The target is large ribosomal subunit protein uL29 from Chloroflexota: MRISEVRELDDTELGKELGDQERGLMNLRFRKATLQLSNTNELKNARRTIARIKTVIRERVITAGLEVEQAAPEKPADIAPEPETSTETTTESEGK

The starting design is an 87-residue minibinder: SPEERDAANLAFAEKILLQGYEEMVRIARENGVSDSILDRELDLFVERFIAVVNSIRANGGPGARPIMADFLKKFIPYFLEIVRRNQ

The two are predicted to dock like this:
Amino acid sequence: MRISEVRELDDTELGKELGDQERGLMNLRFRKATLQLSNTNELKNARRTIARIKTVIRERVITAGLEVEQAAPEKPADIAPEPETSTETTTESEGK
Amino acid sequence: SPEERDAANLAFAEKILLQGYEEMVRIARENGVSDSILDRELDLFVERFIAVVNSIRANGGPGARPIMADFLKKFIPYFLEIVRRNQ
Repeated sequence: MRISEVRELDDTELGKELGDQERGLMNLRFRKATLQLSNTNELKNARRTIARIKTVIRERVITAGLEVEQAAPEKPADIAPEPETSTETTTESEGK
Repeated sequence: SPEERDAANLAFAEKILLQGYEEMVRIARENGVSDSILDRELDLFVERFIAVVNSIRANGGPGARPIMADFLKKFIPYFLEIVRRNQ
């Protein structure tokens, strides 16, 4: 599962997908150790996918923590660090 | 046949492995256990269970299911103690 596909999942889907992948890895480790697994690339791919999911989850936790700090300032100060618009050119990118 | 018994024992072993995984994850969530502790203990669970399964297979396989179930019954209290000590 590529990082771009992982980033399309919402938080609930990420948690479910992580659980499914970790369960699958457990089974692959068992099958390898009992000589039932012939393709060890499955283990490497599962570990890679799990690492990608964990990375995206951590990024979202950090981002959510930053948004909470910005959304509840103790002082009544307006800080609006939004870059204002530029006209976007529509050139590309259709989703699947 | 011995081949059918071995296959049935391996299928049962996979069920026990999955059951232990789900139970340990549930316990970790309910008690706020860190991912690093859970990952370490899941690795230990898998390694020790594999040793049990391979020992059963080396001895021909009779009585395998109670032995595998008993391993899980003993591992869960061990894991609960680890959880309590790390809170």

The site lies mainly along a helical stretch of the target, where nonpolar M26, F30 and A33 sit among the arginines R23, R29 and R31. On binder helix 1, L10 meets target T34, A13 and E14 meet target F30, L17 spans target M26 and F30, L18 lies against target R23, and Y21 covers target R23 and M26. On helix 2, V46 rests against target M26 and R29, while F49, I50 and V53 gather around target F30. Binder E14, E22 and D39 form salt bridges with target R31, R23 and K54, respectively, and binder D43 and E47 pair with target R29.

All structures and outcomes here come from computation, and none has been measured experimentally. Each design is made from, and compared with, the best one so far, called the incumbent. Substituted positions always belong to the binder.

## Design 1

Substituting L to R at position 10 and V to A at position 46 is predicted to be strongly deleterious. No reliable binding mode emerges. Alanine may be too short to cover target M26 and R29 as valine does, and arginine puts a charge where leucine meets target T34. The starting design remains the incumbent.

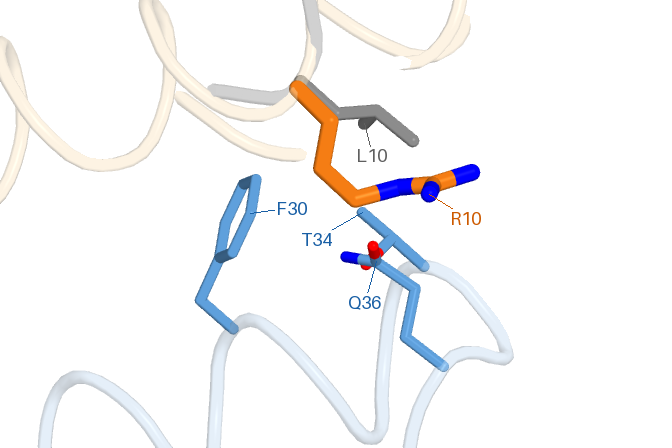
L to R at position 10, overlaid on the incumbent's pose, with the old side chain gray, the new one orange, and target F30, T34 and Q36 blue. Here and below, any dashes link polar atoms that lie close in one sampled model; some don't hold up in repeat predictions, and the text doesn't count them.

## Design 2

Changing E to Q at position 22, I to F at position 50 and R to Q at position 57 gives a poorer predicted binder. Its placement is uncertain, but the substitutions remove the charge paired with target R23, add bulk beside target F30 and A33, and shorten the side chain that hydrogen-bonds to the backbone of target T34.

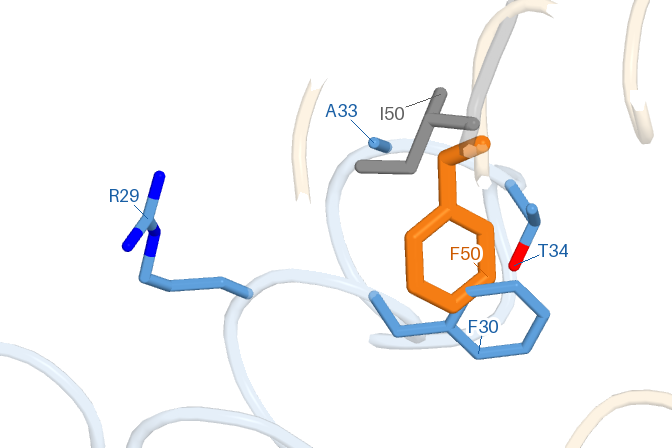
I to F at position 50, overlaid on the incumbent's pose beside target R29, F30, A33 and T34.

## Design 3

The combination of L to F at position 18, E to S at position 22 and F to D at position 49 is predicted to be strongly deleterious. The complex cannot be modelled with confidence. A carboxylate is probably costly to bury against target F30, and serine cannot keep the salt bridge to target R23.

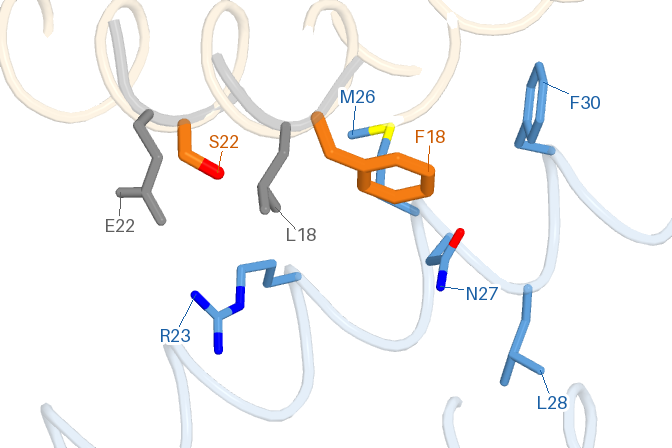
L to F at position 18 and E to S at position 22, overlaid near target R23, M26 and N27.

## Design 4

With L to F at position 17, L to A at position 42 and N to S at position 54, the design is a much poorer predicted binder. Its contacts are unresolved. Of the replaced residues, only L17 is well engaged in the incumbent, so a rigid ring may fit badly against target M26 and F30, though the other substitutions could affect the binder's fold.

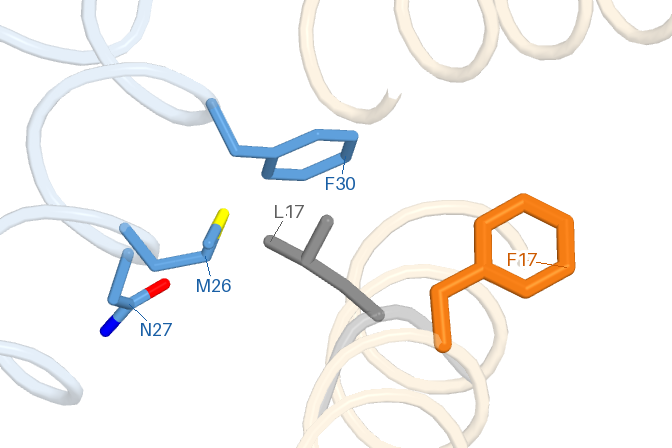
L to F at position 17, overlaid beside target M26, N27 and F30.

## Design 5

Substituting L to T at position 10, V to W at position 46 and F to V at position 49 is predicted to be strongly deleterious. No convincing pose is found. Tryptophan may crowd target M26 and R29, while the smaller threonine and valine offer less surface to target T34 and F30.

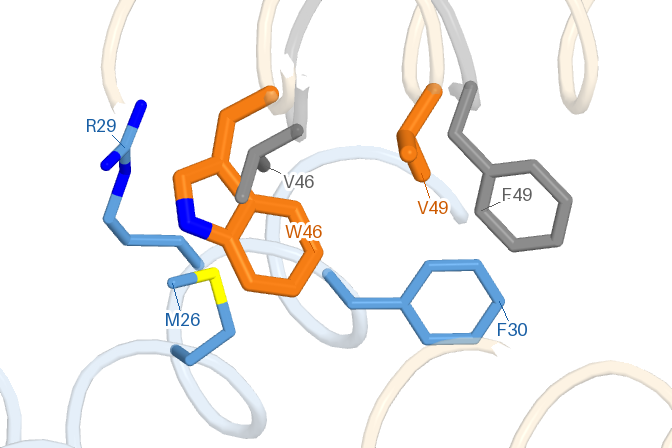
V to W at position 46 and F to V at position 49, overlaid near target M26, R29 and F30.

## Design 6

Changing E to Y at position 14 and D to H at position 39 is predicted to be neutral. Tyrosine lies against target N27, giving up glutamate's contact with target F30 and salt bridge to target R31. Histidine loses the bridge to target K54 but replaces a repulsion with target E22 by a hydrogen bond. Gains and losses may cancel, and neither substitution is kept.

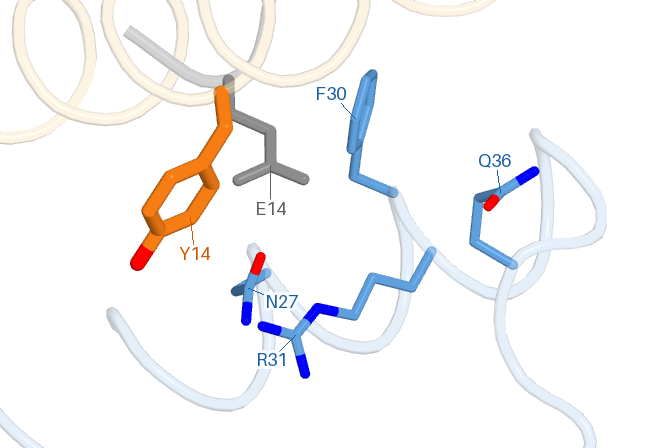
E to Y at position 14, with target N27, F30, R31 and Q36.

## Design 7

A design with Y to W at position 21, D to S at position 39 and I to E at position 50 is a poorer predicted binder. It has no dependable pose. Glutamate plausibly suits nonpolar target F30 and A33 less well than isoleucine does, and tryptophan needs more room beside target R23 and M26.

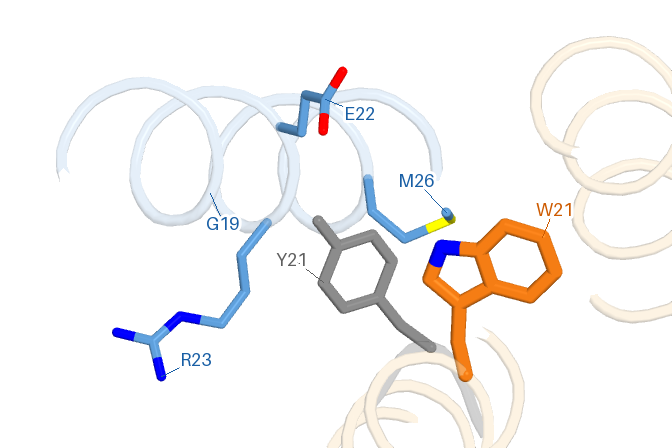
Y to W at position 21, overlaid near target G19, E22, R23 and M26.

## Design 8

Together, L to Y at position 42 and V to M at position 53 are predicted to be strongly deleterious. In the incumbent, V53 touches target F30 and L42 has no consistent partner on the target. Both replacements are larger, so crowding is possible, but the model is too uncertain to show it.

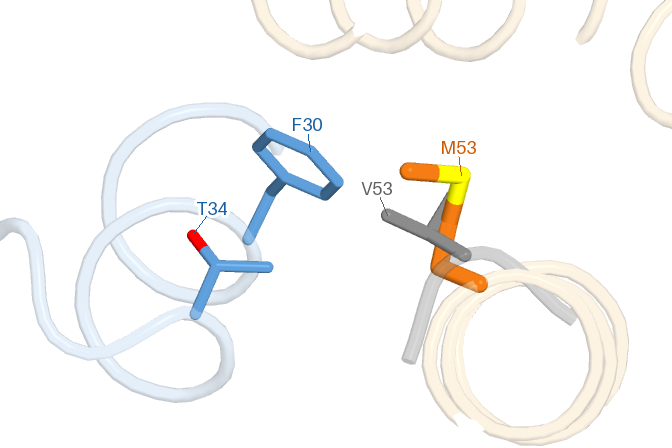
V to M at position 53, overlaid beside target F30 and T34.

## Design 9

Substituting L to E at position 10, A to L at position 13 and F to L at position 49 yields a poorer predicted binder. The new contacts cannot be assigned. Enlarging A13 while removing the ring of F49 may distort the pocket for target F30, and glutamate offers target T34 less nonpolar surface.

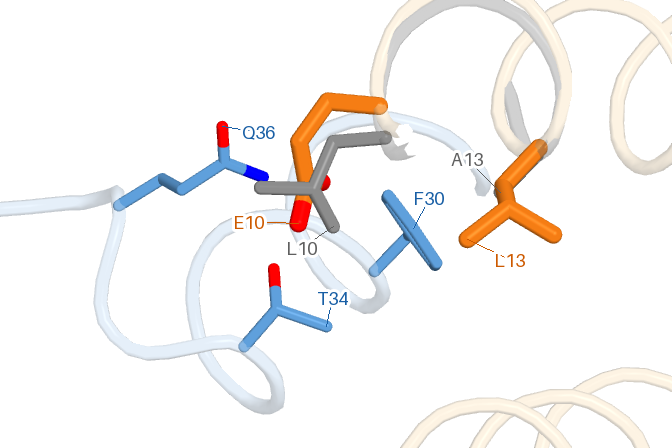
L to E at position 10 and A to L at position 13, overlaid near target F30, T34 and Q36.

## Design 10

The pair L to M at position 18 and I to M at position 50 is predicted to be neutral. Binder M18 keeps the contact with target R23 and reaches target M26, while M50 still meets target F30 and A33. Elsewhere, binder E14 gains a hydrogen bond to target N27, and binder D39 loses both its attraction to target K54 and its repulsion with target E22. Flexible, nonpolar methionine seems an adequate stand-in, but the incumbent stays.

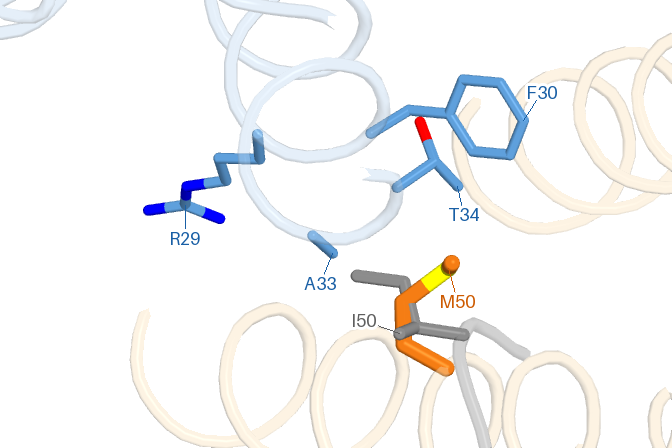
I to M at position 50, with target R29, F30, A33 and T34.

## Design 11

Changing L to E at position 17 and Y to F at position 21 is predicted to be deleterious. The binder is not placed reliably. A charge facing nonpolar target M26 and F30 is a likely cost, although loss of the tyrosine hydroxyl may also matter.

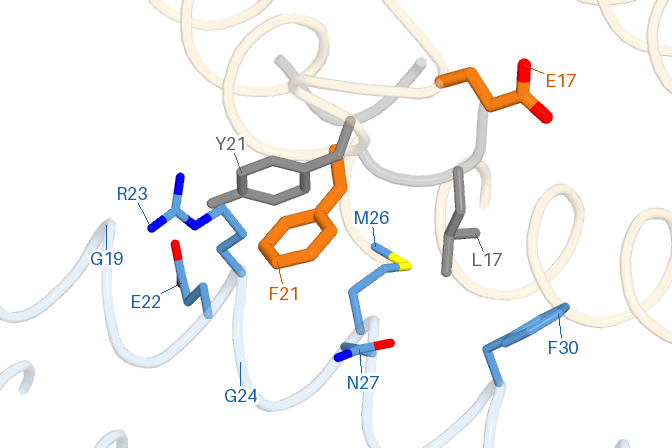
L to E at position 17 and Y to F at position 21, overlaid near target R23, M26, N27 and F30.

## Design 12

With L to M at position 17, Y to F at position 21 and D to Y at position 43, the design is a poorer predicted binder. Its geometry is uncertain, but tyrosine cannot reproduce aspartate's salt bridge to target R29. Since design 11 also carries F21, that substitution could contribute to both results.

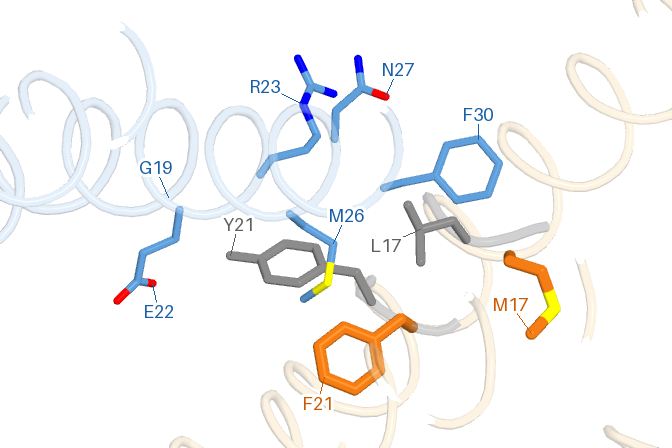
L to M at position 17 and Y to F at position 21, overlaid near target R23, M26, N27 and F30.

## Design 13

Combining E to L at position 14, L to V at position 42 and F to I at position 49 is predicted to be strongly deleterious. No trustworthy complex results. Design 6 loses the bridge to target R31 without net harm, so the loss of a ring beside target F30 is perhaps the likelier cost.

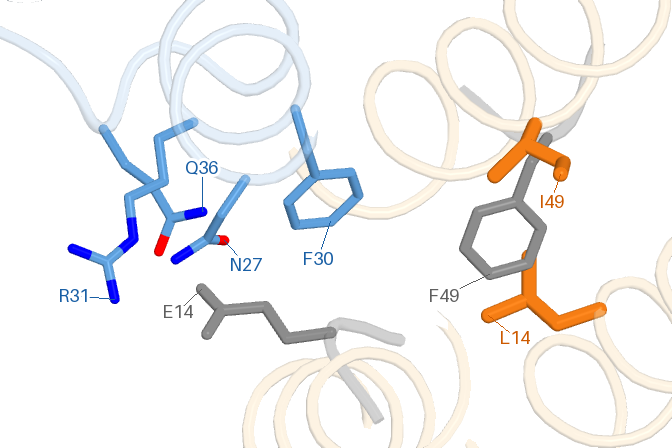
E to L at position 14 and F to I at position 49, overlaid near target N27, F30 and R31.

## Design 14

Substituting L to F at position 17, Y to L at position 21 and I to M at position 50 gives a much poorer predicted binder. The pose is doubtful. Because M50 is tolerated in design 10, suspicion falls on positions 17 and 21, where aromatic and aliphatic side chains trade places over target M26.

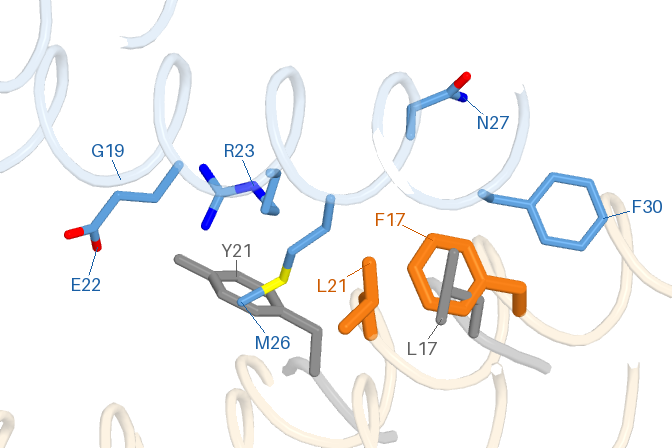
L to F at position 17 and Y to L at position 21, with target R23, M26, N27 and F30.

## Design 15

The substitutions D to P at position 43 and V to N at position 46 are predicted to be strongly deleterious. No clear binding mode is found. Proline removes a charge paired with target R29 and may disturb helix 2, while asparagine brings a polar amide to target M26.

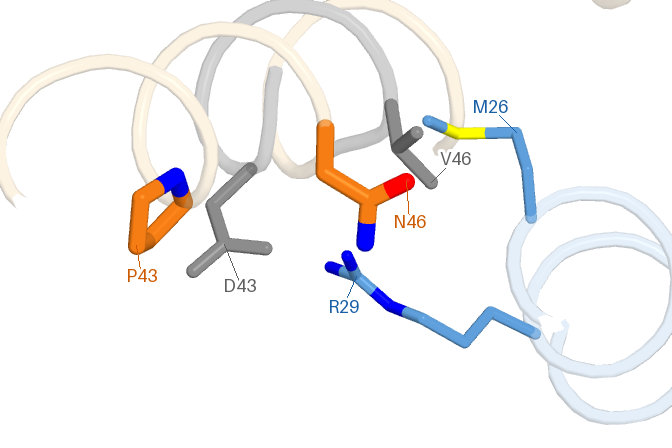
D to P at position 43 and V to N at position 46, overlaid beside target M26 and R29.

## Design 16

A design with E to L at position 14 and I to L at position 50 is a much poorer predicted binder. It gives up the charge facing target R31 and alters the side-chain branching against target F30 and A33. With no reliable pose, the contacts do not explain so large an effect.

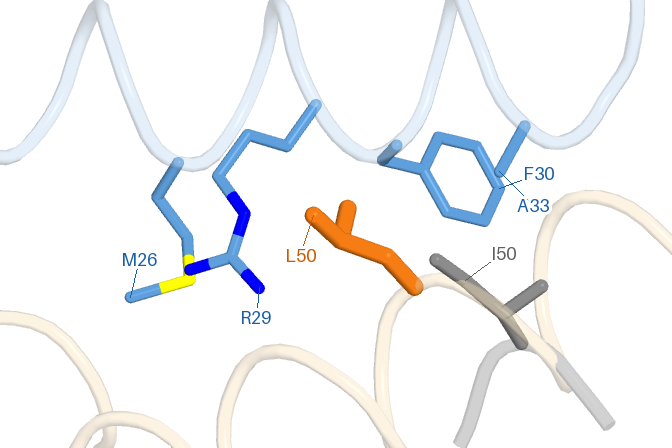
I to L at position 50, overlaid near target M26, R29, F30 and A33.

## Design 17

Changing D to Q at position 43, V to L at position 46 and F to W at position 49 is predicted to be strongly beneficial. Leucine keeps valine's contacts with target M26 and R29 and extends to target F30, against which tryptophan sets a larger ring. Glutamine only grazes target R29, losing the salt bridge.

The pose also shifts: binder E14 and L18 now meet target N27, E14 with a hydrogen bond, and binder D39 leaves target E22 and K54. Fuller packing around target F30 plausibly outweighs the lost bridges, though no single substitution can be credited. This design becomes the incumbent, with all three substitutions.

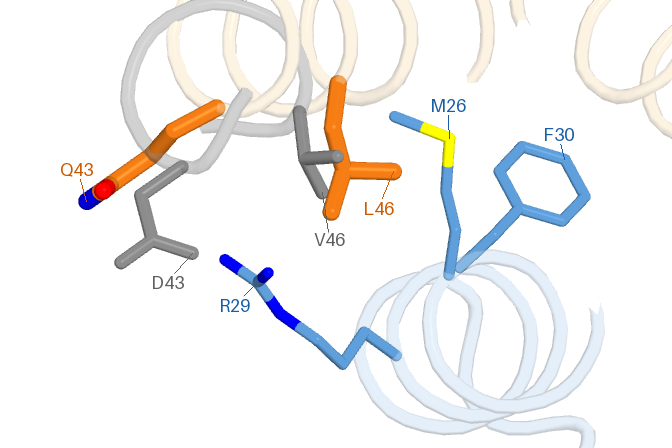
D to Q at position 43 and V to L at position 46, with target M26, R29 and F30.

## Design 18

Substituting L to A at position 10 and L to V at position 46 is predicted to be deleterious. The binder adopts a different pose, in which A10 loses leucine's contacts with target T34 and Q36, and V46 touches target R29 and F30 but not M26. The shorter side chains probably cover the site less fully, and both leucines are retained.

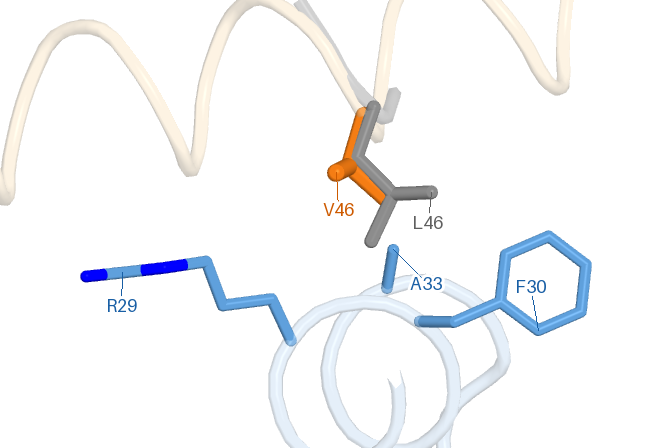
L to V at position 46, with the incumbent overlaid on the new pose beside target R29, F30 and A33.

## Design 19

With E to D at position 22 and Q to D at position 43, the design is a better predicted binder. Binder D22 keeps the salt bridge to target R23, though it no longer lies against that side chain, and D43 restores the bridge to target R29. The restored pair is a plausible source of the gain, but the substitutions are not tested separately. Both are carried forward.

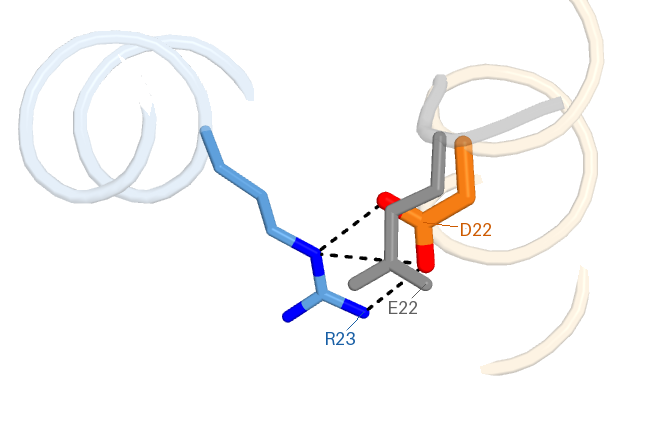
E to D at position 22, with target R23.

## What the target wants

Design 19 is the best overall, a much better predicted binder than the start, with a confidently modelled interface. Its net substitutions are E to D at position 22, V to L at position 46 and F to W at position 49.

Its sequence is: SPEERDAANLAFAEKILLQGYDEMVRIARENGVSDSILDRELDLFLERWIAVVNSIRANGGPGARPIMADFLKKFIPYFLEIVRRNQ

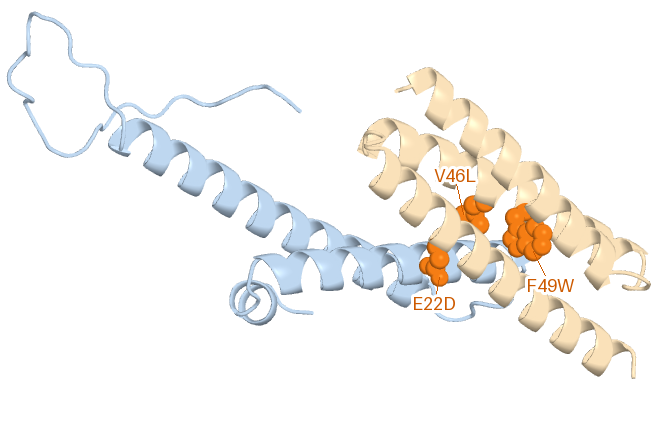
The final complex, with the target pale blue, the binder pale orange, and side chains that differ from the start as orange spheres.

The predictions favor a nonpolar enclosure for target F30, built from binder A13, L17, L46, W49 and V53, and cover for target M26 from binder L17, Y21, L42 and L46. Leucine at position 46 together with tryptophan at position 49 does best. Binder L10 meets target T34 and Q36, and I50 meets target A33. Methionine appears tolerated at positions 18 and 50.

Around this core, the predictions favor acidic side chains facing the arginines: binder D22 with target R23, D43 with target R29, and E14 with target R31, although the last pair appears replaceable. Binder E14 also hydrogen-bonds to target N27, as binder R57 does to the backbone of target T34.

They disfavor designs that put charged or polar side chains against target M26 and F30, lose the aromatic ring at position 49, replace L10, L17 or Y21, shrink or greatly enlarge position 46, or put proline at position 43. Because every design changes several residues at once, these preferences are inferred from combinations.